# Nanobody design against a Parabacteroides distasonis immunity protein

Target, immunity protein 43 domain-containing protein (possibly a single domain of it): MNGGIVDLDFIDDERNKEFWSWYLTDCIKTACSDDRLPYPASTSKVTPSAKYIPYRTQLNLWKDDEKCCAYVNSIKEILAKMVAYAQWSKCDFYCYTVENTSYTKIYYYRGNEPVQFRLGINVTIHLSGKIEKLKDLMYSLCPQEGAFYLCKITIDKGNNMDIRFGYDTRYEELKKVFRDSDFSEDFSKYPRAEKFIPDWLADILKRKRISF

Starting binder, a 125-residue nanobody (VHH): QVQLQESGGGLVQAGGSLRLSCAASGRTFGIFEMGWFRKAPGKEREFVAAISLSDNVVYYADSVKGRFAFSRDNAKNTVYLQMNSLKPEDTAVYYCVAQQSVYDYNGDEIQADYWGQGTQVTVSS

The two are predicted to dock like this:
Amino acid sequence: MNGGIVDLDFIDDERNKEFWSWYLTDCIKTACSDDRLPYPASTSKVTPSAKYIPYRTQLNLWKDDEKCCAYVNSIKEILAKMVAYAQWSKCDFYCYTVENTSYTKIYYYRGNEPVQFRLGINVTIHLSGKIEKLKDLMYSLCPQEGAFYLCKITIDKGNNMDIRFGYDTRYEELKKVFRDSDFSEDFSKYPRAEKFIPDWLADILKRKRISF
Amino acid sequence: QVQLQESGGGLVQAGGSLRLSCAASGRTFGIFEMGWFRKAPGKEREFVAAISLSDNVVYYADSVKGRFAFSRDNAKNTVYLQMNSLKPEDTAVYYCVAQQSVYDYNGDEIQADYWGQGTQVTVSS
């Protein structure tokens, strides 16, 4: 059975929590017993495209915002259930979101070696949907600072979470997926003050004749 | 990029039927799942149905099981959602979604989600 597809609106509806729990469990069992994507994770280096990263107050403010925390906690619960059920040592979840496009990559660990893992469309879209809402909320806390392009979450089996946000780095691995127009459209939805615009983004906006 | 084109939406009376279609075009290599989600005003978007392209296994939300039938034609990049016994609560914008494997410069897999523009389904009482 391909257990990668789950109606996650069932999780948020009390009437459907038992079904969602069963379906997610079956999805995780299938993924864990099927090593169809057992690639070692490559080491990614931080892109050197931004030499100065300006201070962003939204990175502190979201921790005191009830709605931001609710989305982060919801994501944490989903990932923590996966880690606990599958008995992984930890899970790395990356969500890249530029304009209306989201991309994910997921690693799990049983020892020191990460293994890439594929979730079904329902679970992946549910997670990326929460990240997109978090992006909107964090942006609204301090709009002049812009919105993040990347959210990385690590959850270990002890339920310890690390969450990080990327704003200023255009990762080389994402150039195949994101076009310059994706970044200029994202800027139109989430404008930034000039001091938060890295040189590469400024170049894109100038070529597209977008004022900043 | 993958481009998704939905069609088949419209206005229908309760108990009626509609057939939605979604055609994927453009850079379709690596699509491994396709599905339908719906969004009604004031509600979170809701999973409806999806198909795994590797084994053609279909999954339904409980709210549509027995009423909706998801199928795929021989031209691997087009899927259909046959919606029967429609109820007013089925009223929503229906979105086709495709999930594609994209590889970064390190060879790591990225799961990209591509959305159609949506098609309105309205079920009158």
């Amino acid at each position: 059975m391909n257990g990668g597809i789950v109606d996650l609106d069932f999780i948020d509806d009390e009437r459907n929590k038992e079904f969602w729990s069963w379906y997610l469990t079956d999805c995780i069992k299938t993924a864990c017993s099927d090593d169809r994507l057992p690639y070692p994770a490559s080491t990614s280096k931080v892109t050197p495209s931004a030499k100065y990263i300006p201070y962003r107050t939204q990175l502190n403010l979201w921790k005191d915002d009830e709605k931001c925390c609710a989305y982060v906690n919801s994501i944490k619960e989903i990932l923590a259930k996966m880690v606990a059920y599958a008995q992984w040592s930890k899970c790395d979840f990356y969500c890249y979101t530029v304009e209306n496009t989201s991309y994910t990559k997921i690693y799990y660990y049983r020892g020191n070696e990460p293994v890439q893992f594929r979730l079904g469309i329902n679970v992946t879209i549910h997670l990326s949907g929460k990240i997109e809402k978090l992006k909107d909320l964090m942006y609204s806390l301090c709009p002049q600072e812009g919105a993040f392009y990347l959210c990385k979450i690590t959850i270990d089996k002890g339920n310890n979470m690390d969450i990080r946000f990327g704003y200023d780095t255009r990762y080389e691995e994402l150039k195949k997926v994101f076009r310059d127009s994706d970044f200029s459209e994202d800027f139109s939805k989430y404008p930034r003050a000039e001091k938060f615009i890295p040189d590469w983004l400024a170049d894109i906006l100038k070529r597209k004749r977008i004022s900043f | 990029q993958v481009q998704l084109q939905e069609s088949g939406g419209g206005l229908v009376q309760a108990g009626g039927s509609l057939r939605l279609s979604c055609a994927a075009s453009g850079r379709t290599f690596g699509i491994f799942e396709m599905g339908w989600f719906r969004k009604a005003p004031g509600k979170e978007r809701e999973f409806v149905a999806a198909i795994s392209l590797s084994d053609n296994v279909v999954y339904y939300a409980d709210s549509v099981k027995g009423r909706f039938a998801f199928s795929r034609d021989n031209a691997k990049n087009t899927v259909y959602l046959q919606m029967n016994s429609l109820k007013p609560e089925d009223t929503a914008v229906y979105y086709c979604v495709a999930q594609q494997s994209v590889y970064d410069y390190n060879g790591d897999e990225i799961q990209a989600d591509y959305w159609g523009q949506g098609t309105q389904v309205t079920v009158s009482s």

The site combined a target strand around Tyr103 and Lys105, a loop carrying Arg118, and helices bearing Ile121, Ile125 and Val177. The binder met it mainly through CDR3, supported by CDR1 and the framework. Numbering runs sequentially along each chain and follows no antibody scheme.

All structures and binding outcomes here were predicted by computer, and none was measured. Each step altered the parent, meaning the best design up to that point, and was compared with it.

## Step 1: Gly107→Leu

Gly107→Leu in the binder's CDR3 decreased predicted affinity sharply. The glycine had made no lasting target contact, and the variant could not be placed reliably. The loop may have needed glycine's flexibility or small size. The parent was kept.

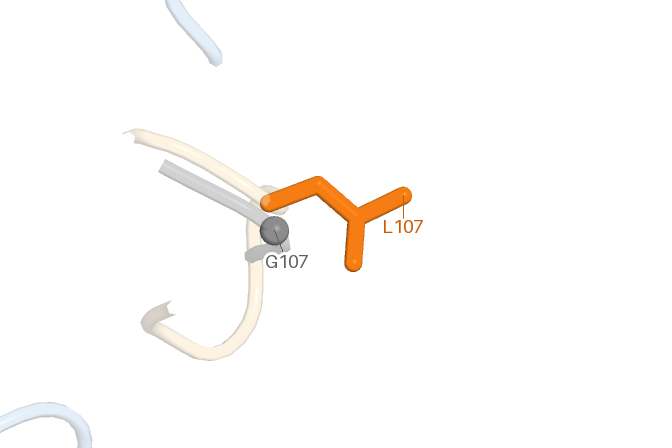
Gly107→Leu on the parent's pose, with the old side chain gray and the new one orange; target residues, blue in close-ups, are too distant to appear. In every panel, a dashed line is a polar contact in that particular model; the text counts only contacts that most of the models share.

## Step 2: Ser101→Asp

With Ser101→Asp in CDR3, predicted affinity decreased greatly, and the change was discarded. The serine had hydrogen-bonded to target Arg118. Aspartate can pair with arginine, but no dependable complex emerged, perhaps because this already acidic loop accommodated another charge poorly.

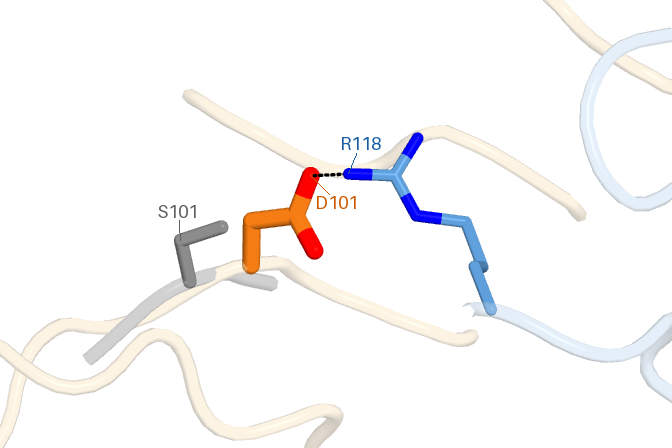
Ser101→Asp beside target Arg118.

## Step 3: Glu33→Asn/Gln111→Asn

Glu33→Asn/Gln111→Asn brought a large decrease in predicted affinity and was dropped. In CDR1, Glu33 had rested against target Ile121 and hydrogen-bonded to its backbone. In CDR3, Gln111 had paired backbones with target Thr104, lain against Arg118 and bonded to the Leu119 backbone. The shorter asparagines may have lacked the reach, but the binding mode became uncertain and neither change could be singled out.

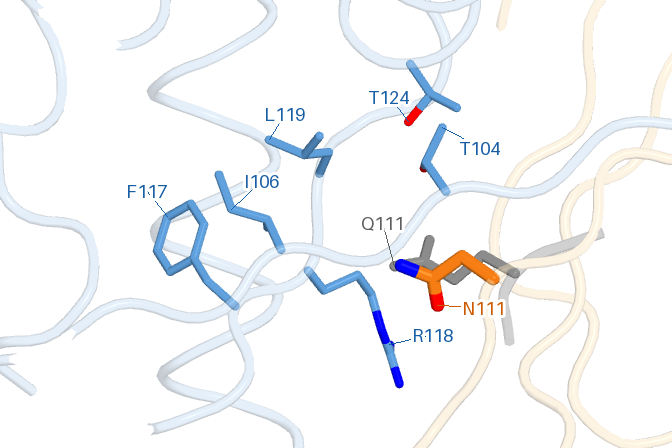
Gln111→Asn near target Thr104, Arg118 and Leu119.

## Step 4: Asn106→Thr

Predicted affinity was essentially unchanged by Asn106→Thr in CDR3. The asparagine had leaned on target Ser42, whereas threonine found no regular partner, suggesting that the contact mattered little. The parent stayed.

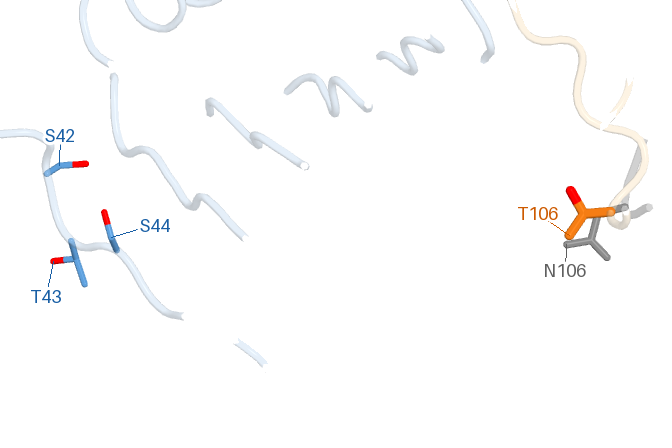
Asn106→Thr near target Ser42, Thr43 and Ser44.

## Step 5: Asn106→Glu/Asp108→Gly

The CDR3 pair Asn106→Glu/Asp108→Gly decreased predicted affinity and was not kept. Glu106 gained a hydrogen bond to target Ser42. However, Asp108 had formed a salt bridge with target Lys105 and hydrogen bonds to Ser42 and Tyr107, while glycine only grazed Tyr107 and Gln116. Losing that network was the likelier cause, although binder Glu44 also lost its salt bridge to target Lys133.

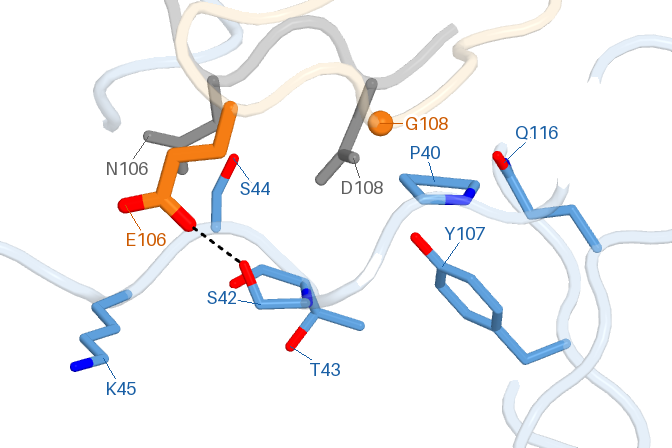
Asn106→Glu/Asp108→Gly near target Ser42, Tyr107 and Gln116.

## Step 6: Arg27→Leu/Gln111→Glu

A steep decrease in predicted affinity followed Arg27→Leu/Gln111→Glu, so the parent stood. Arg27 in CDR1 had not engaged the target consistently, and the variant had no trustworthy placement. Glutamate matches glutamine in length but cannot donate a side-chain hydrogen bond, which could have broken the link to the target's Leu119 backbone. An effect of Leu27 could not be excluded.

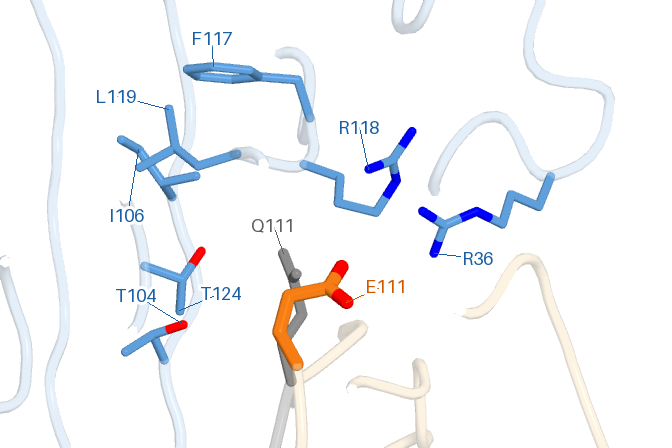
Gln111→Glu near target Arg36, Arg118 and Leu119.

## Step 7: Tyr114→Met

Tyr114→Met in CDR3 left predicted affinity about level and was not adopted. The hydrogen bond to target Tyr103 disappeared, and methionine took up no stable contact. The binder shifted, bringing its Glu33 against target Gly120 and its Asp113 into a hydrogen bond with target Ser128, which may have compensated.

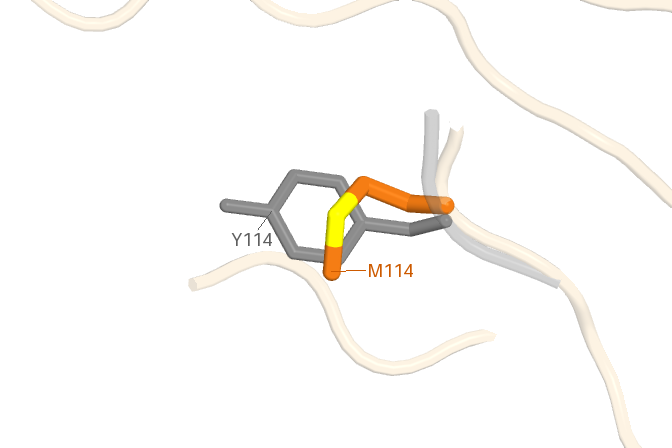
Tyr114→Met with the parent laid onto the new pose and no target residue close enough to draw.

## Step 8: Gln99→Leu/Asp104→Tyr

Predicted affinity decreased with Gln99→Leu/Asp104→Tyr, both in CDR3, and the pair was set aside. Leu99 kept glutamine's contact with target Ile121 and added Thr124. Tyr104 lay against target Glu173 and Lys176, bonding to the Glu173 backbone. This removed a like-charge clash with Glu173 but sacrificed the salt bridge to Lys105. Binder Tyr103 also replaced Ser101 in bonding to target Arg118. The lost salt bridge may have outweighed the gains.

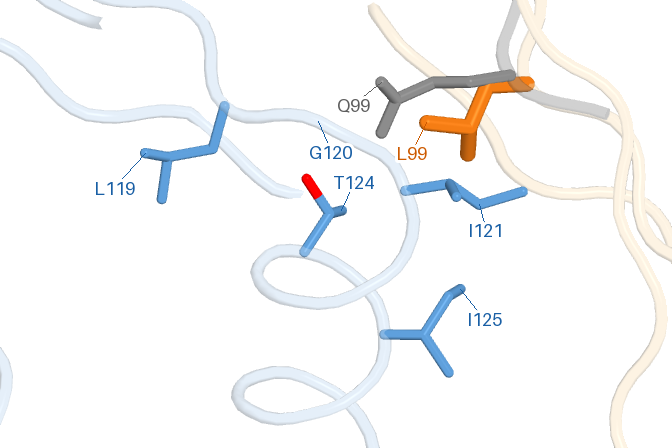
Gln99→Leu near target Ile121, Thr124 and Ile125.

## Step 9: Ser52→Arg/Tyr59→Leu

Ser52→Arg/Tyr59→Leu in CDR2 increased predicted affinity, and this design became the parent. Neither original residue had held on to the target. Arg52 now formed a salt bridge with target Asp26, and Leu59 settled against Trp22 and Tyr23. A long cation and a hydrophobic side chain plausibly suited this acidic and aromatic patch, though their contributions were not separated.

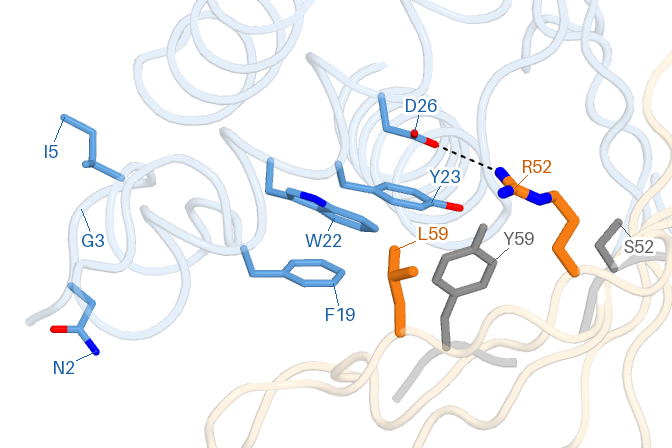
Ser52→Arg/Tyr59→Leu facing target Trp22, Tyr23 and Asp26.

## Step 10: Glu33→Tyr/Ala50→Ile

Glu33→Tyr/Ala50→Ile decreased predicted affinity markedly and went no further. Glu33 had sat against target Gly120 and Ile121, hydrogen-bonding to Tyr23 and the Ile121 backbone, while Ala50 in CDR2 had just brushed Ile121. No reliable arrangement was found for the variant. Lost hydrogen bonds or crowding around target Ile121 could each have been responsible.

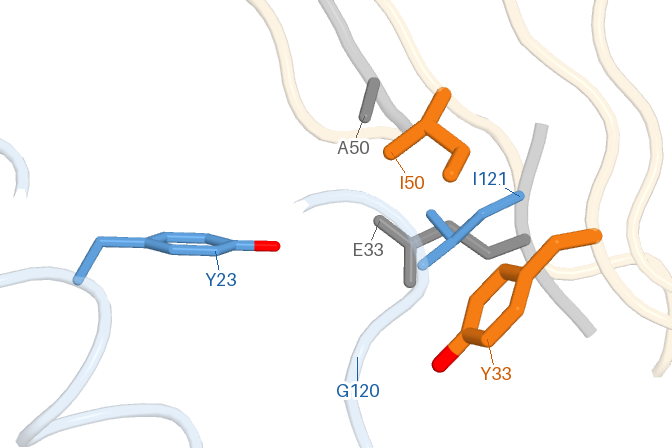
Glu33→Tyr/Ala50→Ile near target Tyr23, Gly120 and Ile121.

## Step 11: Ile110→Leu

Predicted affinity increased with Ile110→Leu in CDR3, which was carried forward. Isoleucine had touched target Tyr103 and Lys105. Leucine kept both and extended to Tyr96 and Val177, and binder Tyr105 gained contact with target Lys175. Leucine branches farther from the backbone, which probably let it fill this largely hydrophobic pocket better.

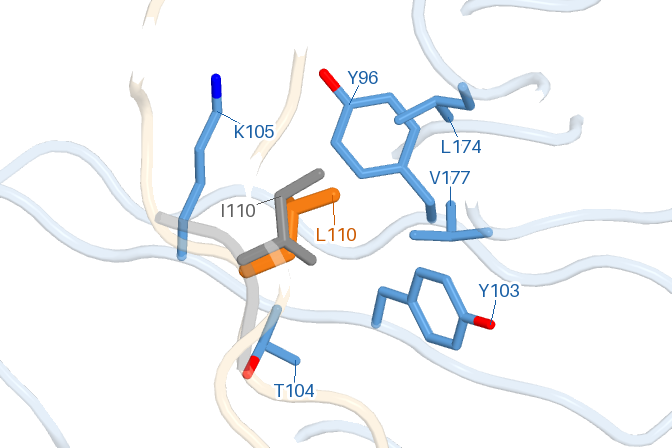
Ile110→Leu among target Tyr96, Tyr103, Lys105 and Val177.

## Step 12: Leu59→Ile

Leu59→Ile in CDR2 made no real difference to predicted affinity, so leucine remained. In the current parent it had contacted target Phe10 and Phe19, whereas isoleucine met Tyr23. The aromatic surface seemed to accept either shape.

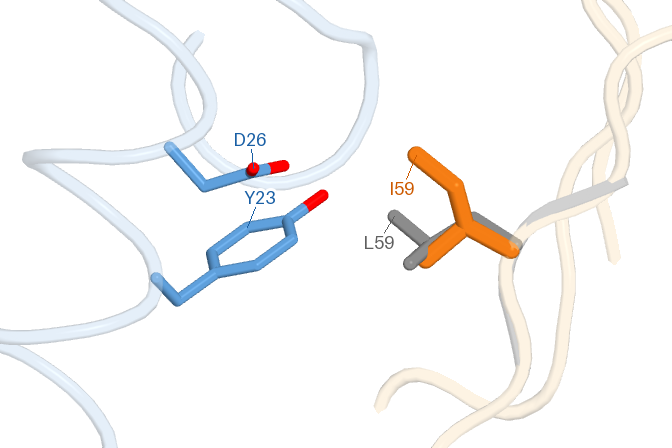
Leu59→Ile near target Tyr23 and Asp26, with the parent laid onto the new pose.

## Step 13: Asp113→Val

An increase in predicted affinity came with Asp113→Val in CDR3, giving a new parent. Aspartate had paired backbones with target Ser102 and lain against Ile125. Valine nestled against Thr124 and Ile125, and binder Gln99 gained a hydrogen bond to the target's Leu119 backbone. Removing a charge from beside a nonpolar side chain was a likely benefit.

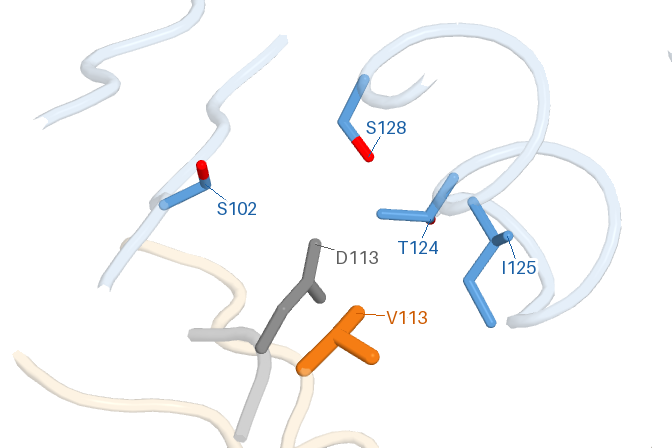
Asp113→Val near target Ser102, Thr124 and Ile125.

## Step 14: Gln99→Leu/Ala112→Val

Gln99→Leu/Ala112→Val in CDR3 increased predicted affinity, and both changes were retained. Leu99 gave up hydrogen bonds to target Thr124 and the Leu119 backbone but stayed on Ile121. Position 112 moved from target Tyr103 to Val177. The binder also repositioned, with its Gln1 reaching target Val177 and Arg179 and its Phe37 meeting Ile121. Better nonpolar packing may explain the result. Since Leu99 had also accompanied the decrease in step 8, its own effect remained unresolved.

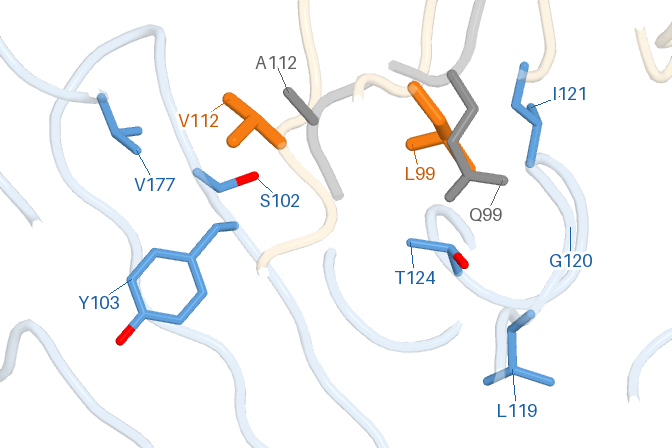
Gln99→Leu/Ala112→Val near target Tyr103, Ile121 and Val177.

## Step 15: Gly107→Leu/Asp108→Tyr

With Gly107→Leu/Asp108→Tyr in CDR3, predicted affinity decreased, and the parent was kept. Leu107 scarcely reached target Leu37. Tyr108 rested on target Pro40, in place of aspartate's salt bridge to Lys105 and hydrogen bond to Tyr107. The binder shifted and lost several framework contacts. Either change could have been costly, in line with steps 1 and 5.

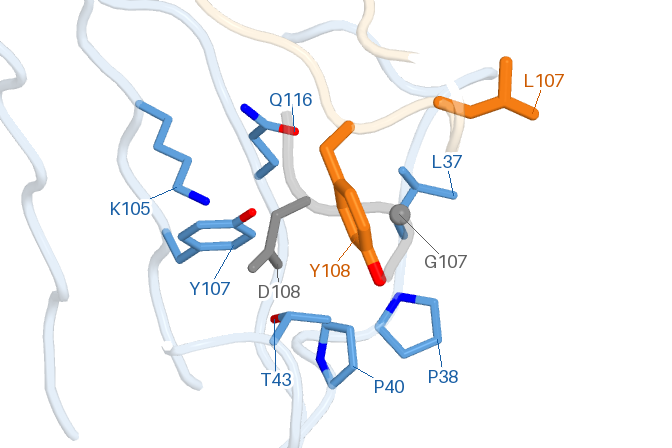
Gly107→Leu/Asp108→Tyr near target Leu37, Pro40, Lys105 and Tyr107.

## Step 16: Val113→Ile

Predicted affinity held steady after Val113→Ile in CDR3. Both residues paired backbones with target Ser102 and touched Ile125, and isoleucine also leaned on Ser102 and Thr124. The extra carbon apparently fitted without adding much, and valine stayed.

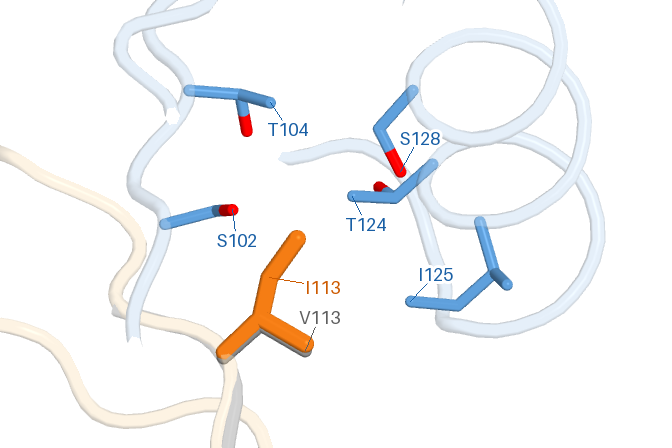
Val113→Ile near target Ser102, Thr124 and Ile125.

## Step 17: Asn106→Gly/Val113→Asn

Asn106→Gly/Val113→Asn in CDR3 left predicted affinity much the same and was not taken up. Position 106 lacked a steady partner before and after. Asn113 preserved the backbone pairing with target Ser102 and the Ile125 contact, and added a hydrogen bond to Ser102, while some binder contacts elsewhere lapsed. Tolerance of this polar residue suggested that neutrality mattered more than hydrophobicity at 113.

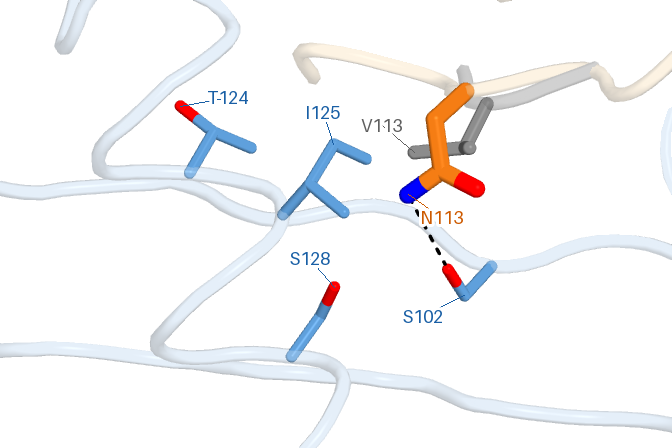
Val113→Asn near target Ser102, Ile125 and Ser128.

## Step 18: Leu110→Ile

The CDR3 reversion Leu110→Ile decreased predicted affinity, so leucine was retained. Isoleucine still met target Tyr103 and Lys105 but no longer reached Leu174. Binder Arg45 also lost its salt bridge to target Glu132, and binder Tyr60 its backbone pairing with target Ile5. Together with step 11, this pointed to side-chain shape as the deciding factor.

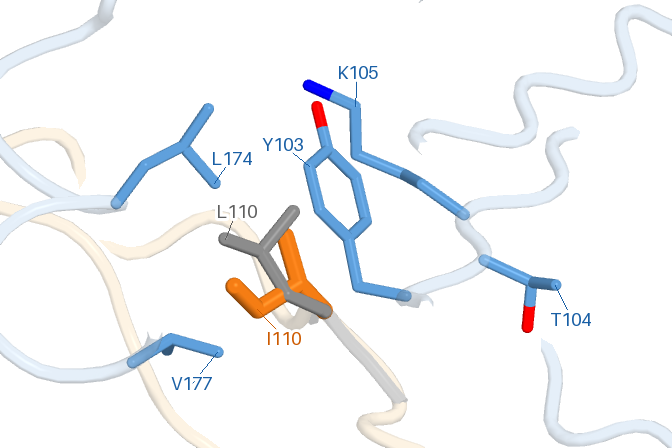
Leu110→Ile among target Tyr103, Lys105, Leu174 and Val177.

## Final design

The best design came from step 14. It carried Ser52→Arg/Tyr59→Leu/Gln99→Leu/Ile110→Leu/Ala112→Val/Asp113→Val, with a confidently modelled interface and a large increase in predicted affinity over the start.

Final sequence: QVQLQESGGGLVQAGGSLRLSCAASGRTFGIFEMGWFRKAPGKEREFVAAIRLSDNVVLYADSVKGRFAFSRDNAKNTVYLQMNSLKPEDTAVYYCVALQSVYDYNGDELQVVYWGQGTQVTVSS

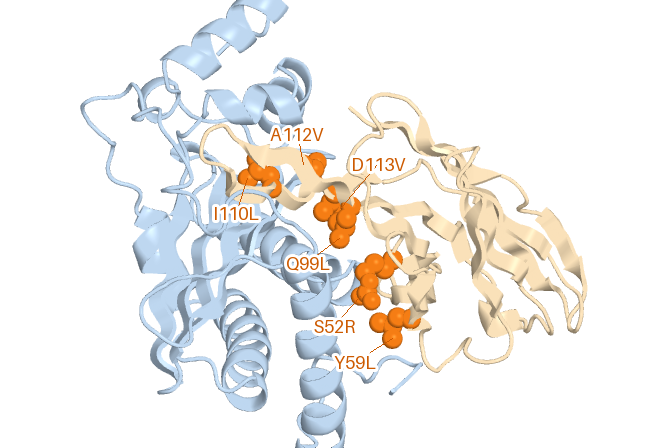
The final complex, with the target pale blue, the binder pale orange and side chains that differ from the start as orange spheres.

## What the target wanted from a binder

The predictions favored a CDR3 that paired backbones with the target strand through positions 111 and 113 and covered the neighboring nonpolar surface. Binder position 110 preferred leucine to isoleucine against target Tyr103, Lys105 and Leu174. Position 113 favored an uncharged residue beside target Ile125. Leu99 and Val112, favored as a pair, covered target Ile121 and Val177, while framework Phe37, Phe47 and Trp115 packed along the Ile121 helix.

Around this core, the predictions favored complementary charges: binder Asp108 with target Lys105, Glu109 with Arg118, and Arg52 with Asp26. Arg52 was favored together with an aliphatic residue at 59, whose partners varied between models.

Changes to avoid were aspartate at binder position 101 and leucine at 107. Replacing binder Glu33, Asp104, Asp108 or Gln111 also accompanied lower predicted affinity, though always alongside a second change. Binder positions 106 and 114 appeared more forgiving.